User: How does an antibody grip a surface where a strand offers its backbone for hydrogen bonding, greasy helix side chains lie alongside, and charged residues of both signs are scattered around them? The target is a GCN5 family acetyltransferase from Actinomycetes, and the binder is an antibody Fv with a heavy chain (HC) and a light chain (LC).

Target: MTSDDAPTAAAPLDRIAGSGAMLRDQLVLELDGRVVGDILVRVEDAWAQREVAHLAVGTQAELGWTLDPAVGGRGLATEAVRAALRIAFEGLGVRRVVASAFADNAPSLRLAERVGVRRESYAVADSLHRDLGWMDGVGYALLAEEWAARA
Starting design: VH: EVQLLESGGGLVQPGGSLRLSCAASGFRISIFLMAWVRQAPGKGLEWVSRINGEDGKTHYADSVKGRFTISRDNSKNTLYLQMNSLRAEDTAVYYCAGPNIFVIRLGDPNGYGEFAHWGQGTLVTVSS VL: DIQMTQSPSSLSASVGDRVTITCRASQSISSYLAWYQQKPGKAPKLLIYKASNLQTGVPSRFSGSGSGTEFSLTISGLQPDDFATYYCQQYYSNVYTFGQGTKVEIK

Co-folded model of the target and the binder:
């Protein structure tokens, strides 16, 4: 199962378990030694009131994936997203992961639900698709304690 | 950026003990395979021990089995090697090593066993 | 344990040469083989993983090939920075082993 067309290339993340506005934040996916996609793991700050903003630094990650159709089937897309979740929670120590998709992207919605991220929002006409114009978006999230409970 | 910094090396008599530490930064070691690799002066590389990321299982080279223990403290992001009953042939520079953390390898049951990240090494000398 | 045997143990070559180092495993390791470069006083540097995949940041003059029991590392157009010792390593089993090393010296 795939969510989007695969990118032509992916670069290593510059920022893992740290902060910085210029860091790269993509993980390379390989299948049989070939690059077949990437997963964005962008560490970001949570919103916070000024007095406690320093405690919210680097506490959330945005996940996004671009998968080559070749990873469709065989559970490979699920494997990839679960590995990225483990890196975000356990490798980078974030407390919350978010992801979003176009509402009509059924493969990505099914994948998000299969890996166990929780649907939190539906946003009317909030996202611009390159061919279809303004589309609805679906937001997903998972907390570190929810991740730990499922392990 | 990924860094591995070893410490705890030194001079010790045969039969003695040392504990090596490897402080990691730029990633959390809790989910990655980590290893110790040593190199005796003028000799080649010898793998010593590894600890699996997810399940924490440990493996040892026959030359150290029963004498050395690899462990980690995930809260301190630090890998350890407890070395007991040291012998002259244990004299070496000891390297902490970790995998390529920027790549997810799909459908690969043997995963990450190559070492993309190395510390600078710490010297252990076992001499009377 | 899976024994890894490198050949040659040393070689002399000139800048611009093409050199090939071989590594033989005592049993099949599929493609689970890595190559490292090491200079005196420095930690090893990963060049190649899974027999033929070039590690990020490694010059394309390095290439790896092989599977099963026979593997090779080739340096096409040897540069002054390439004079070093090279090691292969299997990671097919959970007990890792290195080859004994190949020293590449300037002629």
């Amino acid at each position: 199962m795939t969510s989007d067309d695969a990118p032509t290339a992916a670069a290593p993340l510059d920022r893992i378990a740290g902060s910085g506005a210029m860091l790269r934040d993509q993980l390379v996916l390989e299948l049989d030694g070939r690059v077949v996609g990437d997963i964005l793991v962008r560490v970001e700050d949570a919103w916070a009131q000024r007095e406690v903003a320093h405690l919210a630094v680097g506490t959330q990650a945005e996940l996004g994936w671009t998968l080559d159709p070749a990873v469709g089937g065989r559970g490979l897309a699920t494997e990839a997203v679960r590995a990225a979740l483990r890196i975000a929670f356990e490798g980078l120590g974030v407390r919350r992961v978010v992801a979003s998709a176009f509402a009509d992207n059924a493969p990505s919605l099914r994948l998000a639900e299969r890996v166990g991220v929780r649907r939190e929002s539906y946003a009317v006409a909030d996202s611009l698709h390159r061919d279809l114009g303004w589309m609805d978006g679906v937001g997903y999230a998972l907390l570190a304690e929810e991740w730990a409970a499922r392990a | 950026e990924v860094q591995l910094l070893e410490s705890g090396g030194g001079l010790v008599q045969p039969g003695g003990s040392l504990r090596l530490s490897c402080a990691a930064s730029g990633f959390r070691i809790s989910i990655f395979l980590m290893a110790w690799v040593r190199q005796a002066p003028g000799k080649g590389l010898e793998w010593v021990s590894r600890i699996n990321g997810e399940d924490g299982k440990t493996h040892y080279a026959d030359s150290v089995k029963g004498r050395f223990t690899i462990s980690r403290d995930n809260s301190k992001n630090t890998l350890y090697l407890q070395m007991n009953s040291l012998r002259a042939e244990d004299t070496a520079v000891y390297y902490c090593a970790g995998p390529n953390i920027f790549v997810i390898r799909l459908g690969d049951p043997n995963g990450y066993g190559e070492f993309a990240h190395w510390g600078q090494g710490t010297l252990v000398t076992v001499s009377s | 344990d899976i024994q890894m045997t490198q050949s040659p143990s040393s070689l002399s070559a000139s800048v611009g040469d093409r050199v090939t180092i071989t590594c033989r495993a005592s049993q099949s390791i599929s493609s689970y083989l890595a190559w490292y470069q090491q200079k005196p006083g420095k930690a090893p540097k990963l060049l190649i993983y899974k027999a033929s995949n070039l590690q990020t940041g490694v010059p394309s003059r390095f290439s790896g090939s092989g599977s099963g029991t026979e593997f090779s590392l080739t340096i096409s157009g040897l540069q002054p920075d390439d004079f070093a010792t090279y090691y292969c390593q299997q990671y097919y089993s959970n007990v890792y082993t290195f080859g004994q090393g190949t020293k590449v010296e300037i002629k």

Reply: Residues are counted straight along each chain as shown. Structures and binding changes alike come from a prediction model's confidence in the interface; nothing here was measured at the bench.

In the starting model, CDR-H3 does most of the work. The backbones of HC Phe102, Ile104 and Leu106 hydrogen-bond with the target's strand at Val28 and Glu30. Ile104 packs on the target's Leu27, Leu29, Ala83 and Ile87, while Leu106 packs on its Leu76, Glu79 and Ala80. HC Arg105 forms a salt bridge with the target's Glu30. In CDR-H1, HC Ile31 packs on the target's Arg86, Ile87, Glu90 and Gly91.

User: Take a mutant with two substitutions: isoleucine in place of HC Leu106, and valine in place of LC Thr56 in CDR-L2, which has no steady target contact. In the model, does it tighten or loosen the complex?

Reply: It is predicted to loosen the complex, so the starting design remains the working design. Leu106 packs on the target's Leu76, Glu79 and Ala80, but the mutant's placement is too uncertain to read new contacts. Isoleucine is just as greasy, so its different shape may be the problem, though the two substitutions aren't separated.

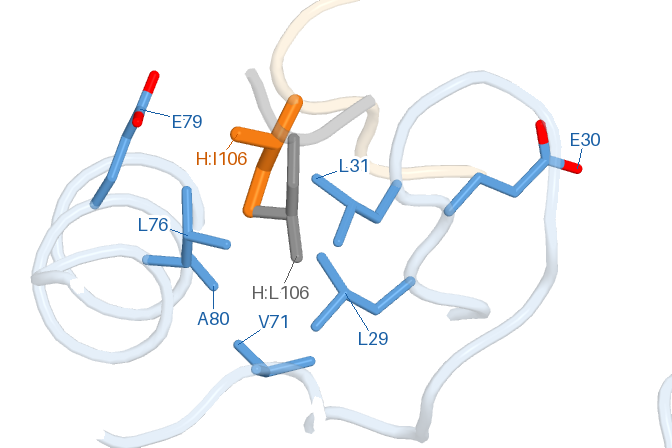
HC isoleucine in place of Leu106, with the old side chain gray, the new one orange, and the target's Leu29, Leu76, Glu79 and Ala80 among the residues in blue. Throughout, dashed lines are the polar contacts of just the one model drawn; the text goes by what most predictions agree on, which may be fewer bonds.

User: Next, tyrosine in place of HC Phe32 in CDR-H1, with leucine in place of LC Tyr96 in CDR-L3. Is this mutant predicted to be less sticky toward the target?

Reply: No, it is predicted to be stickier, and both substitutions enter the working design. The contacts don't say why: residue 32 only grazes the target's Ile87 before and after, and LC residue 96 has no steady contact either way.

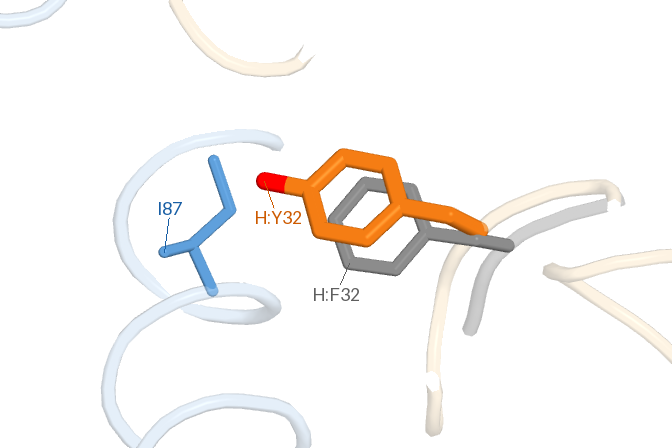
HC tyrosine in place of Phe32, near the target's Ile87.

User: Now proline in place of HC Gly107 in CDR-H3, and aspartate in place of LC Asn53, which lies lightly against the target's Asp32 and Gly33. What happens to predicted binding?

Reply: It likely goes down, by a large margin, and the working design is unchanged. Gly107 uses its backbone to hydrogen-bond to the target's Glu79. Proline's ring restricts the backbone, which may spoil that contact, but the mutant's pose is unreliable and LC Asp53 could share the blame.

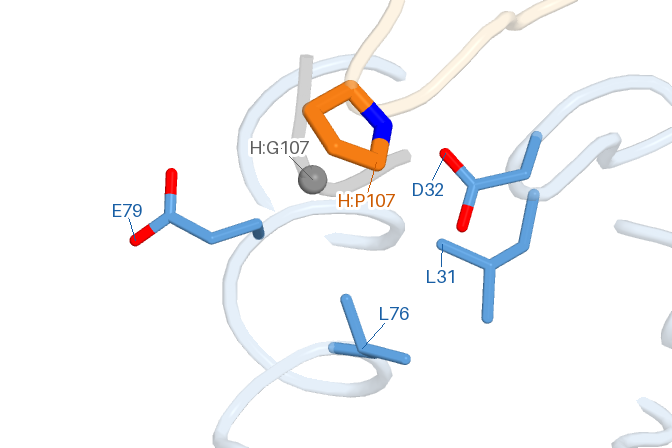
HC proline in place of Gly107, with the target's Leu31, Asp32, Leu76 and Glu79.

User: What about isoleucine in place of HC Val103, alone? Is this mutant predicted to bind more tightly than the working design?

Reply: No, less tightly, so Val103 stays. Both side chains pack on the target's Glu30, yet the modelled pose shifts. Isoleucine is slightly larger, and the extra bulk may be what disturbs the fit.

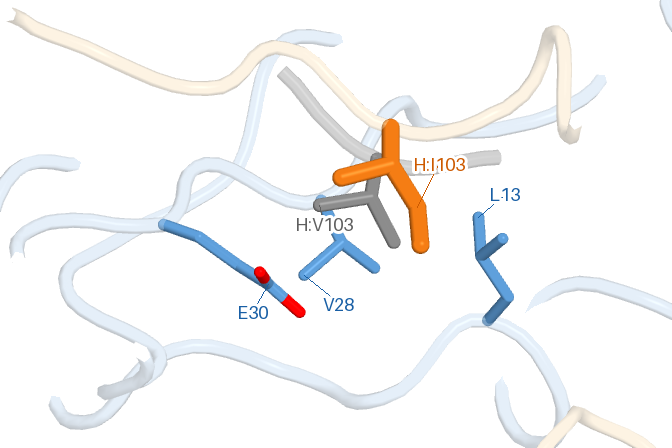
HC isoleucine in place of Val103, with the target's Val28 and Glu30.

User: Consider phenylalanine in place of HC Ile104 together with methionine in place of HC Leu106. Does the modelled complex tighten or loosen?

Reply: It loosens greatly in the prediction, and neither substitution is kept. Ile104 packs among the target's Leu27, Leu29, Ala83 and Ile87, and Leu106 on Leu76, Glu79 and Ala80. Phenylalanine is greasy too, but may be too large for its spot. No dependable pose shows what replaces the old contacts, and the pair can't be split.

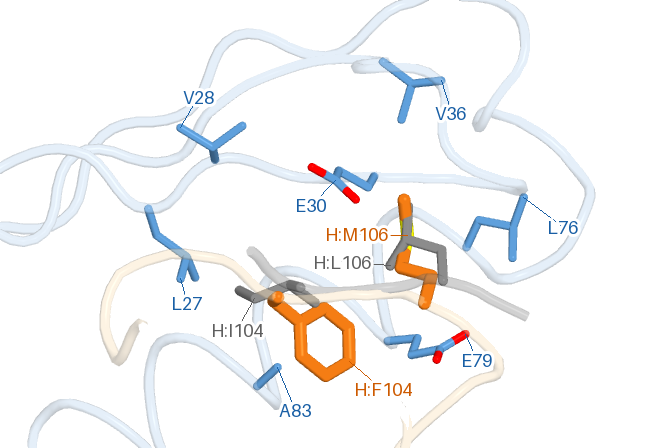
HC phenylalanine in place of Ile104 and methionine in place of Leu106, with the target's Leu27, Leu76, Glu79 and Ala83 among the residues drawn.

User: Aspartate in place of HC Glu114 keeps the negative charge on a shorter side chain, late in CDR-H3. Does the model make this mutant less sticky?

Reply: No, stickier, and Asp114 joins the working design. Neither residue has a steady target contact, so the interface offers no explanation for the predicted gain.

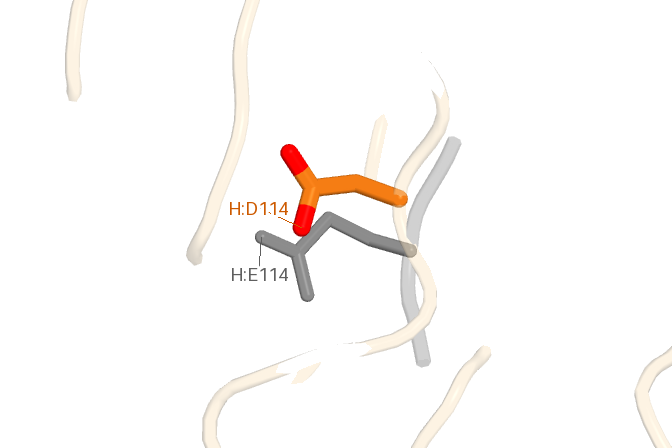
HC aspartate in place of Glu114, with no target residue close enough to be drawn.

User: Try tryptophan in place of HC Glu54 in CDR-H2, plus arginine in place of HC Leu106. What happens to predicted binding?

Reply: It likely drops a long way, so the working design stands. Glu54 packs on the target's Arg86 and forms a salt bridge with it, which uncharged tryptophan cannot do. Arginine, meanwhile, puts a charge where leucine packs on Leu76 and Ala80. Charge in the wrong places is a plausible cause, but the mutant has no trustworthy pose and the two effects are mixed.

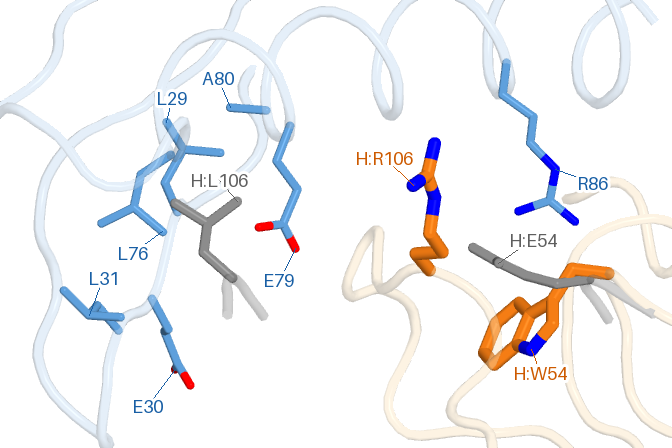
HC arginine in place of Leu106 and tryptophan in place of Glu54, laid onto the earlier design's pose, with the target's Leu76, Glu79, Ala80 and Arg86 among the residues drawn.

User: Then histidine in place of HC Ile31, with glutamine in place of LC Asn53. Is this mutant expected to bind more tightly than the working design?

Reply: No, less tightly, and both original residues remain. Ile31 packs on the target's Arg86, Ile87, Glu90 and Gly91. His31 gains a hydrogen bond to Glu90 but packs only on that residue. The polar contact may not repay the lost greasy packing. LC residue 53 packs on the target's Gly33 either way, though its share in the result isn't isolated.

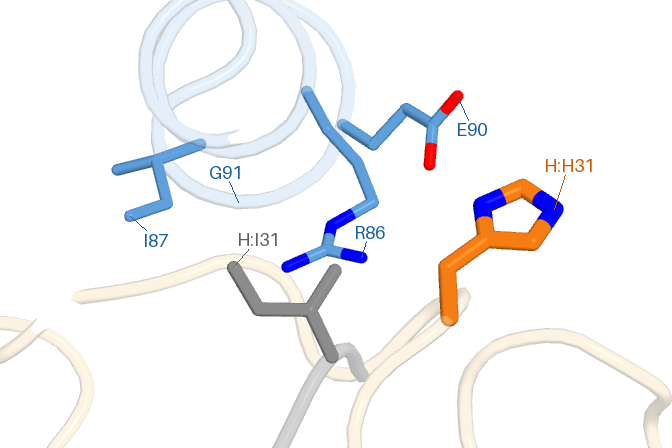
HC histidine in place of Ile31, with the target's Arg86, Ile87, Glu90 and Gly91.

User: How about leucine in place of HC Asn52 in CDR-H2 and proline in place of HC Ile101 in CDR-H3? Does the modelled complex tighten or loosen?

Reply: It is predicted to tighten, and both substitutions carry forward. The contacts would not suggest it. Residue 52 has no steady contact before or after, and residue 101 goes from brushing the target's Met22 and Leu27 to brushing Leu27 alone. Glu54 even loses its salt bridge with Arg86, and Ile104 its packing on Leu27. The gain remains unexplained.

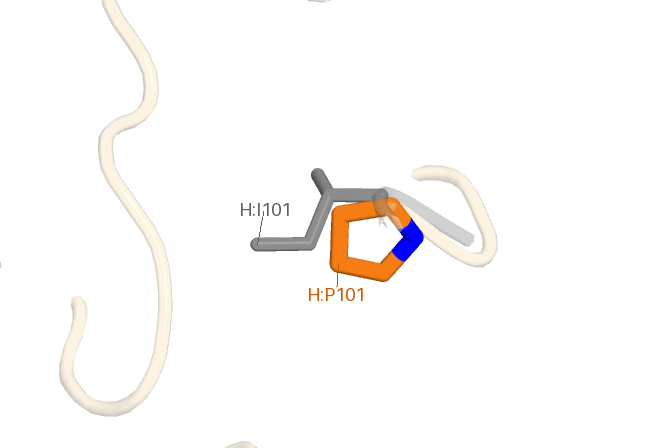
HC proline in place of Ile101, with no target residue close enough to be drawn.

User: Now glycine in place of HC Ser30 and leucine in place of HC Gly107. Does this mutant become less sticky in the prediction?

Reply: No, about equally sticky, so the working design doesn't change. Ser30's side chain hydrogen-bonds to the backbone of the target's Gly91, and glycine loses that. Leu107 keeps the backbone hydrogen bond to Glu79 and adds greasy packing on Leu31 and Leu76, while HC Arg105 regains its salt bridge with Glu30. Gains and losses may roughly cancel.

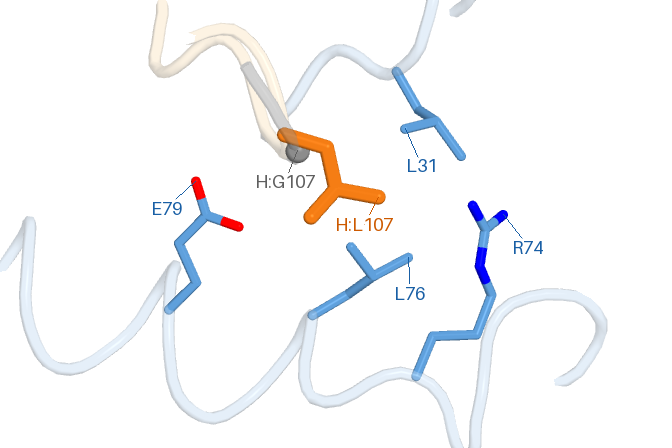
HC leucine in place of Gly107, with the target's Leu31, Arg74, Leu76 and Glu79.

User: Suppose asparagine replaces both HC Ile31 and HC Leu106. What happens to predicted binding?

Reply: It likely falls sharply, and the working design keeps both greasy residues. They pack on two patches: Ile31 on the target's Arg86, Ile87, Glu90 and Gly91, Leu106 on Leu76, Glu79 and Ala80. Asparagine's polar side chain probably suits these places poorly. The mutant's own contacts can't be read with confidence, nor can the damage be divided between the positions.

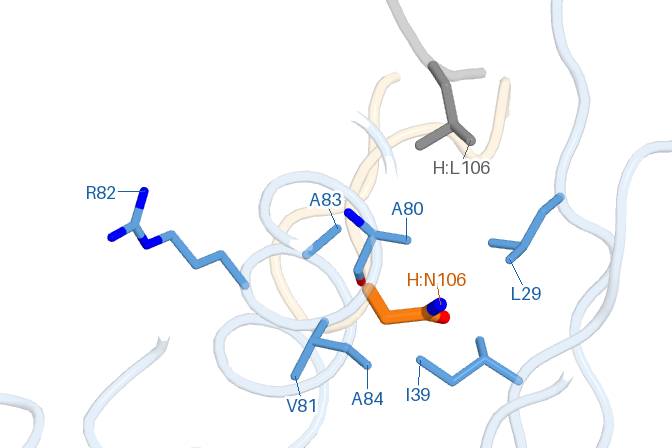
HC asparagine in place of Leu106, laid onto the earlier design's pose, with the target's Leu29, Ile39, Ala80 and Ala83 among the residues drawn.

User: Tyrosine in place of HC Phe102 adds a hydroxyl to an aromatic ring. Is this mutant predicted to bind more tightly than the working design?

Reply: No, just as tightly, so Phe102 stays. Phe102 packs on the target's Met22, Leu23, Arg24 and Leu27. Tyr102 keeps all but the Leu23 packing, and its side chain hydrogen-bonds to Leu23's backbone instead. The backbone pairing with Val28 survives. Ile104 regains packing on Leu27, but HC Gly26 loses its backbone hydrogen bond with Leu23, so the trade looks even.

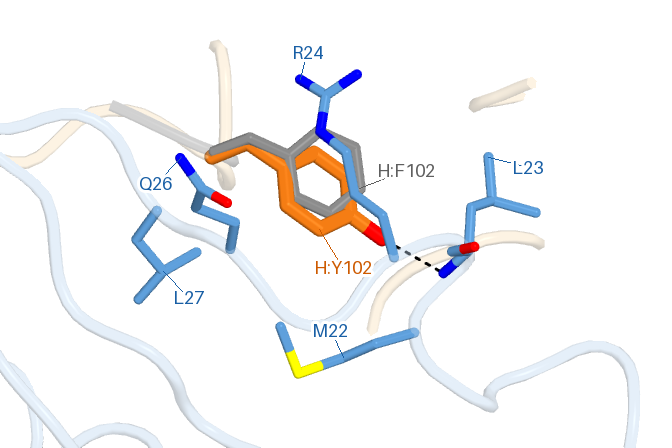
HC tyrosine in place of Phe102, with the target's Met22, Leu23, Arg24 and Leu27 among the residues drawn.

User: Next, tyrosine in place of HC Arg105 with methionine in place of HC Leu106. Does the modelled complex tighten or loosen?

Reply: It loosens in the prediction, and the working design holds. Arg105 sits lightly by the target's Glu30 and Glu79; Tyr105 packs on Glu30 but gives up the positive charge, a possible cost beside two acids. Met106 keeps the backbone pairing with Glu30 and packs on Leu29, Glu30 and Leu76, no longer on Glu79 or Ala80. Elsewhere, Glu54 regains its salt bridge with Arg86 and LC Tyr49 packs on Glu30, while Ile31 loses Arg86. The substitutions' effects remain entangled.

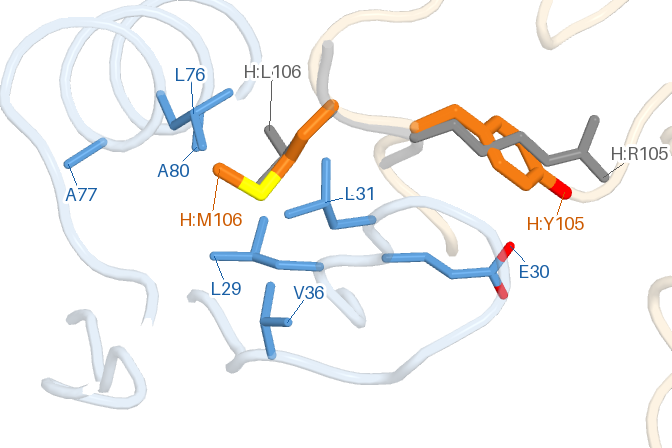
HC methionine in place of Leu106 and tyrosine in place of Arg105, with the target's Leu29, Glu30, Leu76 and Ala80 among the residues drawn.

User: And histidine in place of HC Leu106, with nothing else changed? Is this mutant predicted to be less sticky?

Reply: Yes, much less sticky, so Leu106 stays. This time the loss belongs to position 106 alone. Histidine is more polar than leucine and probably a poor match for the packing on Leu76 and Ala80, though no reliable pose shows where it goes.

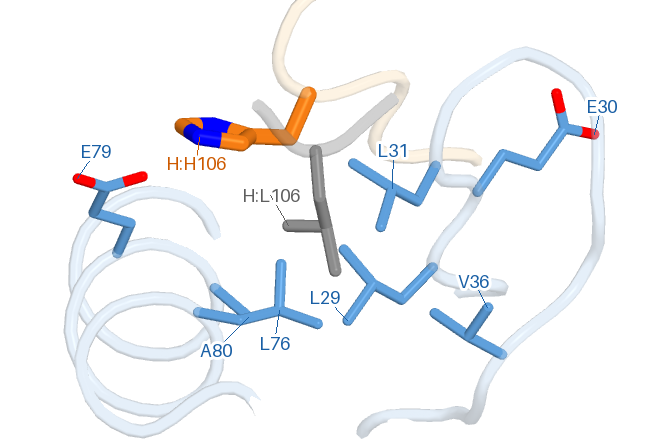
HC histidine in place of Leu106, with the target's Leu29, Leu76, Glu79 and Ala80 among the residues drawn.

User: Which design is best overall, then?

Reply: The working design as it now stands, carrying HC Tyr32, Leu52, Pro101 and Asp114 and LC Leu96. Its binding is predicted to be far better than the starting design's.

Final design: VH: EVQLLESGGGLVQPGGSLRLSCAASGFRISIYLMAWVRQAPGKGLEWVSRILGEDGKTHYADSVKGRFTISRDNSKNTLYLQMNSLRAEDTAVYYCAGPNPFVIRLGDPNGYGDFAHWGQGTLVTVSS VL: DIQMTQSPSSLSASVGDRVTITCRASQSISSYLAWYQQKPGKAPKLLIYKASNLQTGVPSRFSGSGSGTEFSLTISGLQPDDFATYYCQQYYSNVLTFGQGTKVEIK

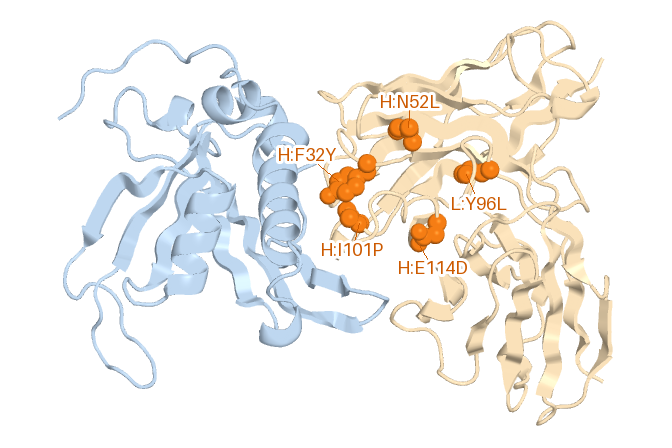
The whole final complex, target pale blue and binder pale orange, with side chains that differ from the start as orange spheres.

User: So what does this target want from a binder?

Reply: The predictions favor a CDR-H3 whose backbone pairs with the target's Val28 and Glu30 while greasy side chains fill the spaces beside them. HC position 106 is the clearest case: leucine is favored, histidine alone is very costly, and isoleucine, methionine, arginine and asparagine all appear in weaker mutants, though always alongside another substitution.

At 104, isoleucine suits the patch formed by Leu29, Ala83 and Ile87; phenylalanine is doubtful, having been tried only with Met106. At 103, valine is favored over the larger isoleucine. At 102, an aromatic ring serves, with or without a hydroxyl. At 107, the backbone contact with Glu79 tolerates glycine or leucine, while proline looks risky.

In CDR-H1, a greasy residue at 31 is favored against Ile87 and its neighbors; histidine and asparagine both came in weaker pairs. A positive charge at 105 may help near Glu30, but that isn't isolated. The salt bridge from Glu54 to Arg86 looks optional, since the best design lacks it.

Finally, several predicted gains come with substitutions that touch the target barely or not at all. Contacts alone don't account for them, so they are better treated as observations than as rules.